Mutating a minibinder against a gammaproteobacterial carrier domain-containing protein

The surface this binder covered was made of helices and a connecting loop. A lysine, an alanine and neighboring methionines lay at one end, followed by a threonine and acidic side chains, then a phenylalanine-bearing loop and another acidic stretch. The target was a carrier domain-containing protein from Gammaproteobacteria, possibly just one domain of it.

Target sequence: MPRFGMRKTVHNFISDFLRDGDFHDDVSLESLGLDKADIMMLITRLEDEYGLTAFTSEEDKLLEQAVTANDLWKFLQEINRH

Starting binder, 89 residues: NPPPSAEEIEEEAEEEFEELQEELEEGGDAEELLQQAQQIFQKKMQQLMQQLKKAAAGGAAAITTTTSAITITYFYYVRVYKRVIKRLA

The two are predicted to dock like this:
């Protein structure tokens, strides 16, 4: 079970989308040029990669409040616990 | 009445899928809710494809708006779909 897999996978999915891997995971996704639709597409693909699904309003709110790649990673960690 | 814009179609879809999610959480029939979600999605996609054809004549900004609405509508459908399938399993 590679621990670095999920965080790095999130970075790599965003990197592939942007065609640029030179960004810090704490930088705003909006400042990287990703809009709401882009973020929803990315998170859907990441959920499918790990076979994960959010089920609660609290989890939905966590995604709505996500601003950075690290926030998406934390969201995936949270829904992975269920 | 004028036909809805891509943004209006997306907003209506969001509201309709949220209602289905609420019914699911209240113990609604999962098979019935799946059929309703699929019907909503098919109708909204049909409307959005018509808007996309119009947007092709209206320029890049109209295309971007319509493709964003399609993506967001798809997200809400998938969220309901996955939750319904989990209930059926």
């Amino acid at each position: 079970m590679p621990r670095f897999g999920m965080r790095k996978t999130v970075h790599n999915f965003i990197s592939d989308f942007l065609r640029d891997g030179d960004f810090h995971d704490d930088v705003s996704l909006e400042s990287l040029g990703l809009d709401k639709a882009d973020i929803m597409m990315l998170i859907t693909r990441l959920e499918d990669e790990y076979g994960l699904t959010a089920f609660t309003s609290e989890e939905d709110k966590l995604l709505e409040q996500a601003v950075t790649a690290n926030d998406l990673w934390k969201f995936l960690q949270e829904i992975n616990r269920h | 009445n004028p036909p809805p814009s891509a943004e209006e179609i997306e907003e209506e879809a969001e509201e309709e899928f949220e209602e289905l999610q609420e019914e699911l959480e209240e113990g609604g029939d999962a098979e019935e809710l799946l059929q309703q979600a699929q019907q909503i999605f098919q109708k909204k996609m049909q409307q959005l494809m018509q808007q996309l054809k119009k947007a092709a004549a209206g320029g890049a900004a109209a295309i971007t708006t319509t493709t964003s609405a399609i993506t967001i509508t798809y997200f809400y459908y998938v969220r309901v779909y996955k939750r319904v399938i989990k209930r059926l399993a």

All structures and binding outcomes here were predicted by computer, and none came from an experiment.

The starting binder met the target through helix 3. Its T71, I72 and F75 covered the patch formed by target A37, M40 and M41. Binder K82 paired with target E47 and D48, while binder R79 and R83 reached target D60. A script chose the mutations, and each mutant was compared with the best design up to that point, called the working design.

1. R83V, in helix 3, diminished predicted binding. The arginine had hydrogen-bonded to the backbone of target A54, rested against F55 and formed a salt bridge with D60. Valine is short and uncharged, so it presumably could replace neither polar interaction. The mutant could not be placed reliably on the target, and the starting design was retained.

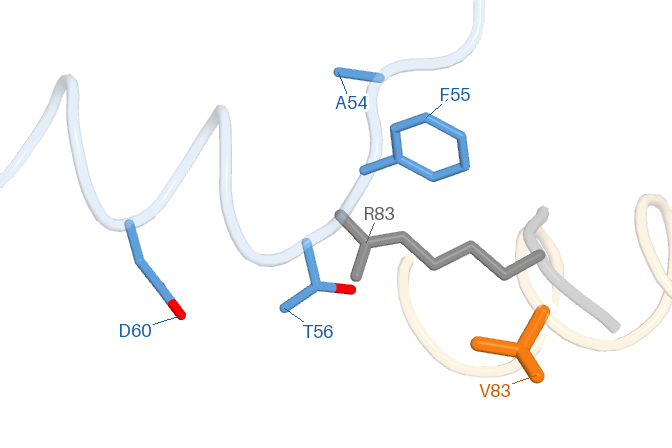
R83V beside target A54, F55, T56 and D60, with the old side chain in gray, the new one in orange and target residues in blue. Only one of the repeated predictions is pictured each time, with dashes for its possible hydrogen bonds; only those that persist from model to model count as bonds in the text.

2. Against the working design, V78Y won on predicted binding. Valine at this helix 3 position had made no consistent contact, whereas tyrosine lay against target T44 and D48 and hydrogen-bonded to D48. The ring probably spanned a gap that valine could not, delivering a hydroxyl to an acidic partner. This mutant became the working design.

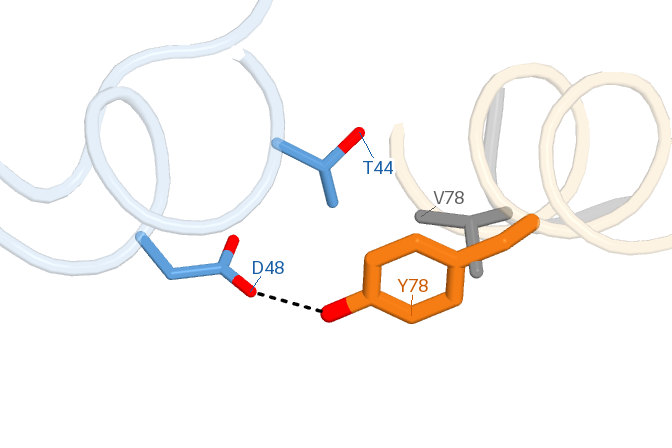
V78Y with target T44 and D48.

3. With R83Q as the mutant and the working design as the reference, the prediction was far worse. Arginine had engaged target A54, F55 and D60, and with glutamine no dependable bound arrangement emerged. Glutamine can donate hydrogen bonds but is shorter and neutral, which suggested that polarity alone was insufficient here. The binder kept R83.

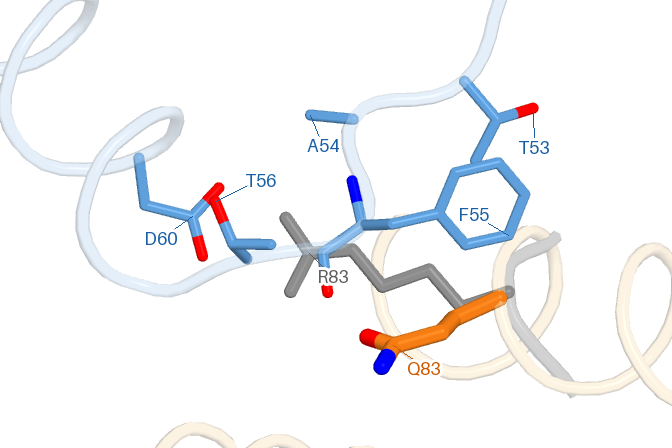
R83Q laid onto the earlier design's pose, near target A54, F55 and D60.

4. The takeaway for Y78K was that modelled binding deteriorated. Lysine formed a salt bridge with target D48, and binder F75 picked up contact with target L63, but the tyrosine's packing against target T44 and D48 disappeared. A complementary charge apparently did not make up for the ring and its hydroxyl, so tyrosine stayed.

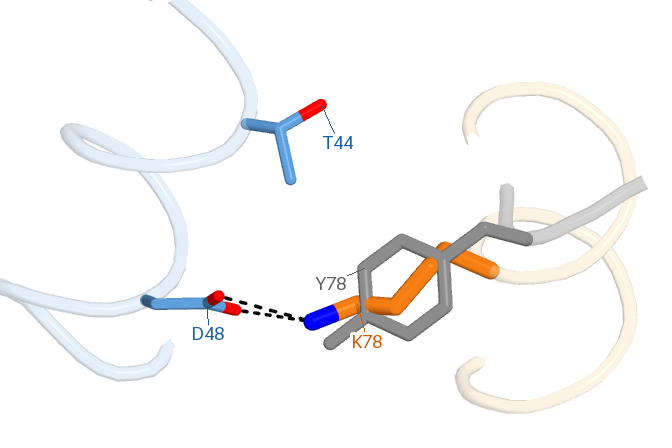
Y78K with target T44 and D48.

5. Here Y76R was examined, and it enhanced predicted binding. Both side chains touched target M40 from helix 3, but tyrosine's hydrogen bond to target K36 gave way to a positive charge near that lysine. Elsewhere, binder E14 gained a salt bridge with target K36, and binder R79 lost its bridge to target D60. The new pairing may have helped, though these mixed changes did not clearly explain the gain. Y76R was carried forward alongside V78Y.

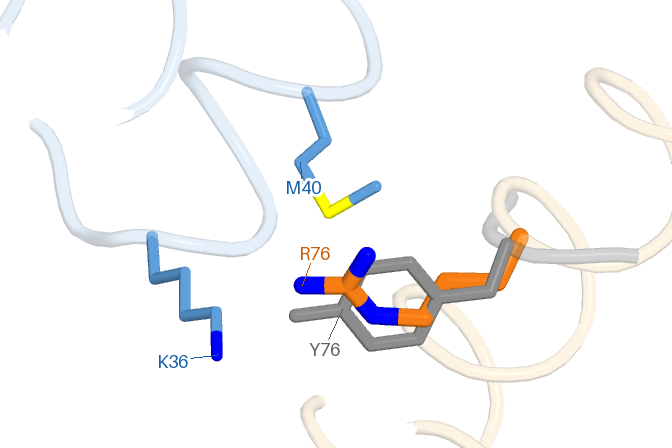
Y76R with target K36 and M40.

6. F75W lost heavily to the working design on computed binding. Phenylalanine, in helix 3, had been sitting against target M41 and T44, and tryptophan reached M40 as well. However, binder I72 came off target M40, binder Y78 stopped packing against target D48, and the bridge from binder E14 to target K36 broke. The bulkier ring may have displaced its neighbors, and it was not adopted.

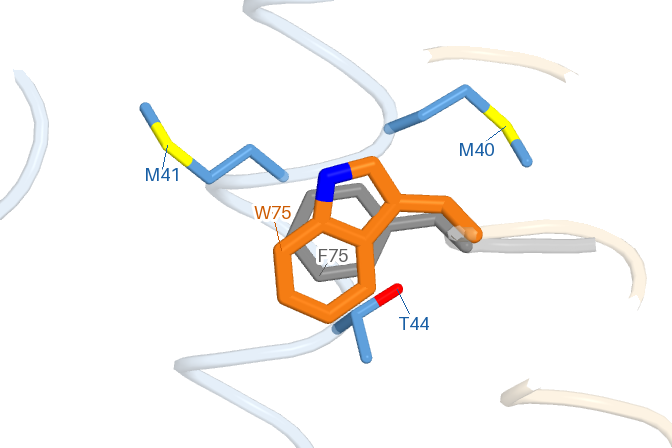
F75W with target M40, M41 and T44.

7. For R83S versus the working design, the computed outcome was much worse. No trustworthy placement was found for the mutant. Serine's small hydroxyl side chain probably could not stand in for a residue that had spanned the target's A54 backbone, F55 ring and D60 carboxylate. Arginine remained.

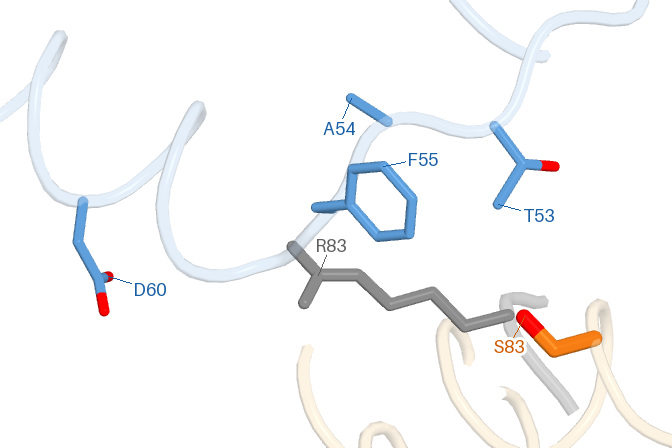
R83S with target T53, A54, F55 and D60.

8. The upshot of Y78M was a sharp drop in predicted binding. Methionine found no lasting contact where tyrosine had engaged target T44 and D48. Binder R79 regained its bridge to target D60, but binder I72 and R76 left target M40, and binder E14 parted from target K36. A flexible hydrophobic chain seemed a poor match for this polar spot, and the mutation was dropped.

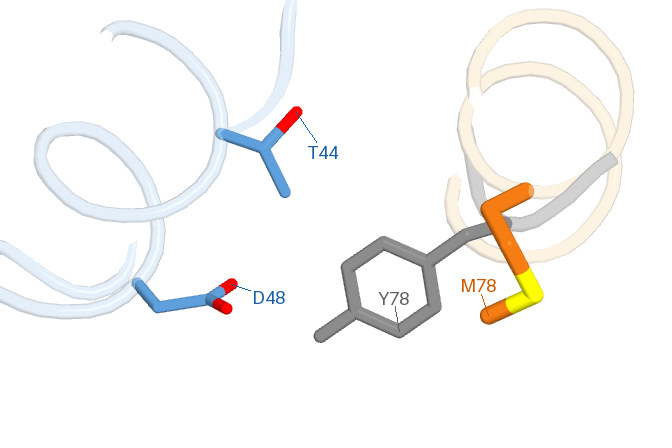
Y78M with target T44 and D48.

9. Q21D, in helix 1, greatly diminished modelled binding. Glutamine had only grazed target D60, while aspartate hydrogen-bonded to target T56. Binder E25 lost its hold on target T56 and the S57 backbone, and binder E18 ended up near the like-charged target D60. Some changes looked helpful: binder R76 and R79 paired with target D60 and E59, respectively, and binder E14 moved clear of target E64. Adding an acid beside an acidic stretch may have shifted the interface at a cost those gains could not repay. The binder kept Q21.

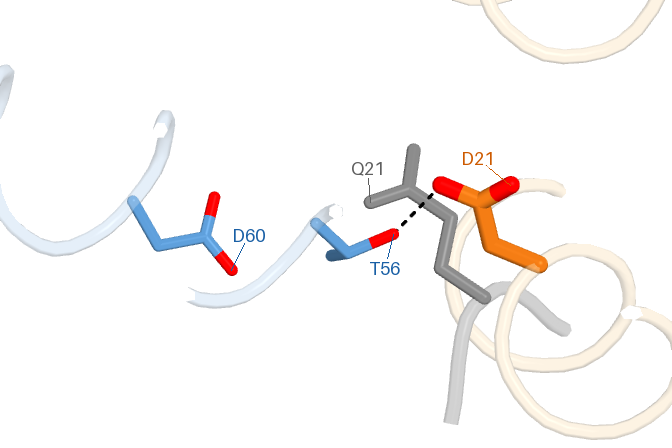
Q21D with target T56 and D60.

10. Against the working design, R83H lost by a wide margin in the prediction. Histidine preserved contact with target F55 but made neither the A54 backbone hydrogen bond nor the D60 salt bridge. Binder E25 also left target T56, and binder K86 lost its bond to the backbone of target G51, although binder E14 no longer sat near target E64. Touching F55 was apparently not enough without arginine's reach and charge, and the mutant was set aside.

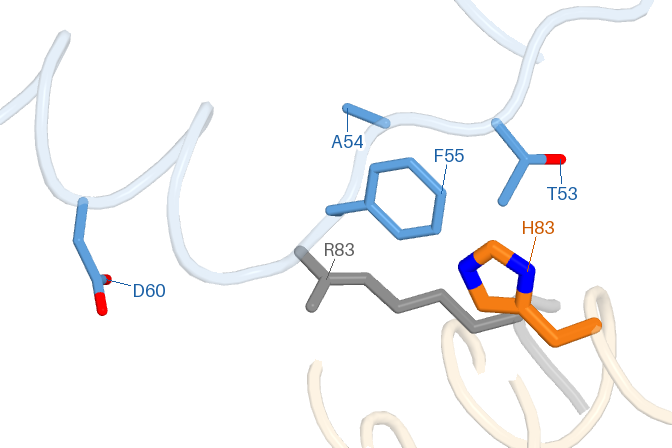
R83H with target T53, A54, F55 and D60.

11. With I72K compared against the working design, predicted binding came out far weaker. This helix 3 isoleucine had nestled against target K36, A37 and M40, whereas lysine touched only A37. Binder E10 and E14 both lost their salt bridges to target K36, and binder R76 was no longer near it either. The new charge plausibly repelled that lysine while covering the hydrophobic patch less well. Isoleucine stayed.

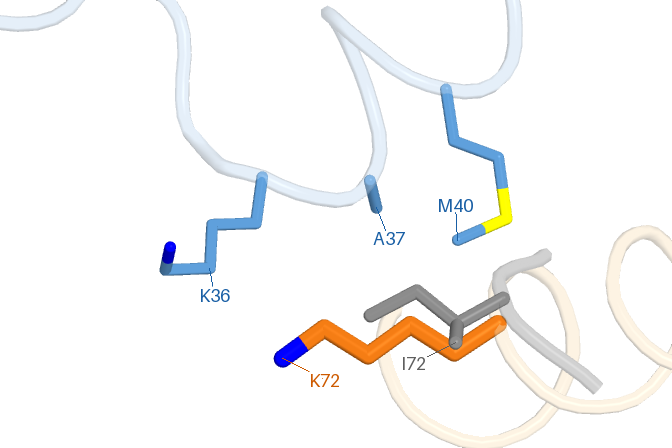
I72K with target K36, A37 and M40.

12. The takeaway for Y78N was that computed binding deteriorated badly. Tyrosine had leaned on target T44 and D48 and hydrogen-bonded to the latter, but the asparagine mutant settled into no convincing complex. Asparagine can also donate a hydrogen bond, yet it was probably too short to reach and offered no ring for packing. The binder kept Y78.

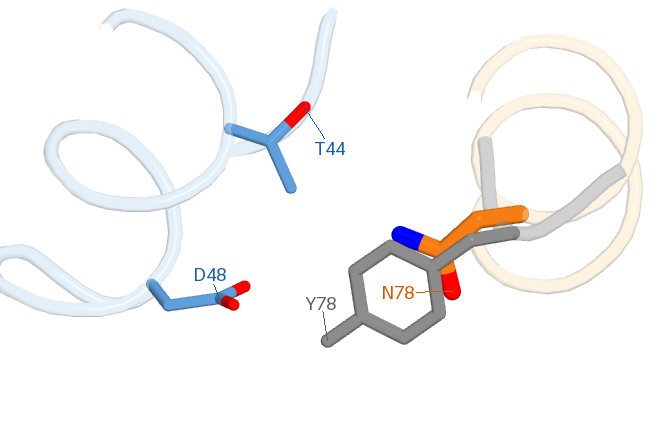
Y78N with target T44 and D48.

13. When R79Y was examined, predicted binding was much diminished. In the working design, this helix 3 arginine hydrogen-bonded to target T44 and formed a salt bridge with E47. Tyrosine kept a bond to T44 and added contact with target M40, and binder E14 moved away from target E64. Losing the charge pair with E47 probably outweighed all of that, and the mutation was discarded.

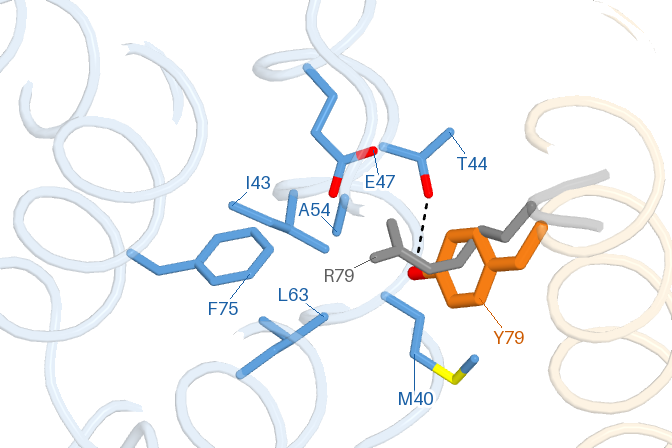
R79Y among target residues including M40, T44 and E47.

14. Against the working design, R79M lost decisively on modelled binding, and the mutant's position on the target was uncertain. Methionine offers much of arginine's length but no equivalent of the charged tip that had engaged target T44 and E47. Together with the tyrosine result, this pointed to a need for positive charge. The binder kept R79.

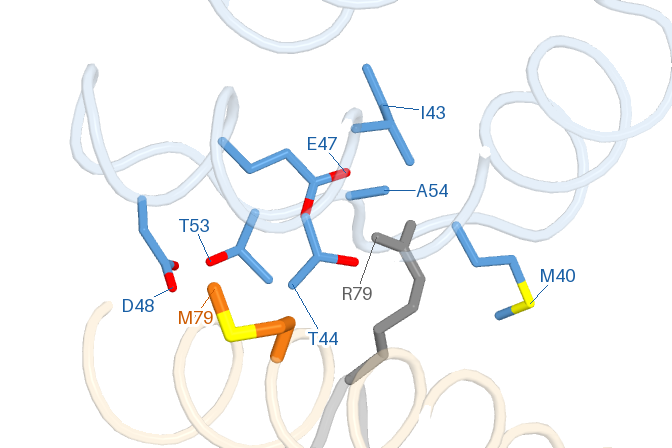
R79M laid onto the earlier design's pose, near target M40, T44 and E47.

15. With F75L set against the working design, predicted binding was better. Leucine preserved phenylalanine's contacts with target M41 and T44 and added M40. Tryptophan had touched the same residues and fared much worse, so the added contact alone could not account for the gain. More likely, the smaller side chain fitted the patch without disturbing its neighbors. F75L joined Y76R/V78Y in the working design.

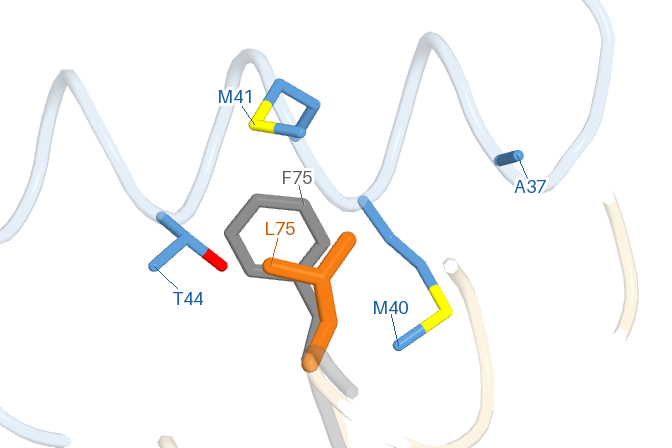
F75L with target A37, M40, M41 and T44.

16. The upshot of E18K was that computed binding improved. This helix 1 glutamate had sat close to another acid, target E64, while lysine made no persistent contact with the target. The benefit therefore probably came from removing a repulsion, since no new salt bridge appeared. The mutation was kept.

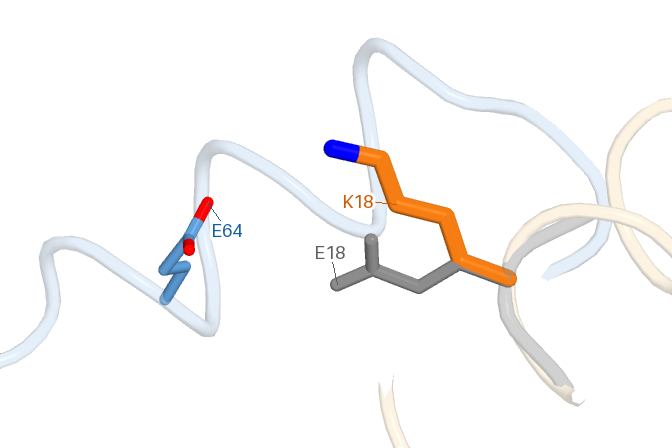
E18K with target E64.

The best design overall was E18K/F75L/Y76R/V78Y. Its predicted binding was far better than the starting binder's, and its interface was modelled with confidence.

Final binder: NPPPSAEEIEEEAEEEFKELQEELEEGGDAEELLQQAQQIFQKKMQQLMQQLKKAAAGGAAAITTTTSAITITYLRYYRVYKRVIKRLA

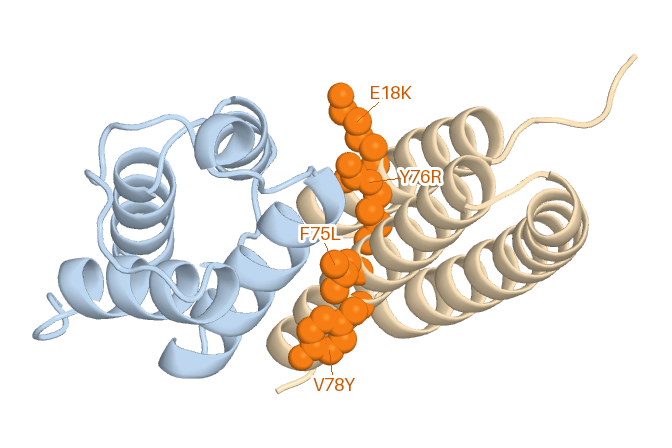
The whole final complex, with the target in pale blue, the binder in pale orange and the E18K/F75L/Y76R/V78Y side chains as orange spheres.

Taken together, the predictions favored a binder whose helix 3 ran from hydrophobic to positively charged along the target's surface. Over target A37, M40 and M41, they preferred medium-sized aliphatic side chains, isoleucine at binder position 72 and leucine at 75, and penalized lysine at 72 or bulky tryptophan at 75. Binder position 78 did best with tyrosine, which offered both packing and a hydrogen bond at target T44 and D48. Arginine beat tyrosine at binder position 76, for reasons that remained unclear.

Along the acidic side chains and the loop, the predictions favored keeping binder R79 for target T44 and E47, and binder R83 for target A54, F55 and D60. Every replacement tried for either arginine lost. Binder K82 and K86 also contacted this region, though neither was mutated. In helix 1, the thing to avoid was an acid at binder position 18 or 21, facing target E64 and D60.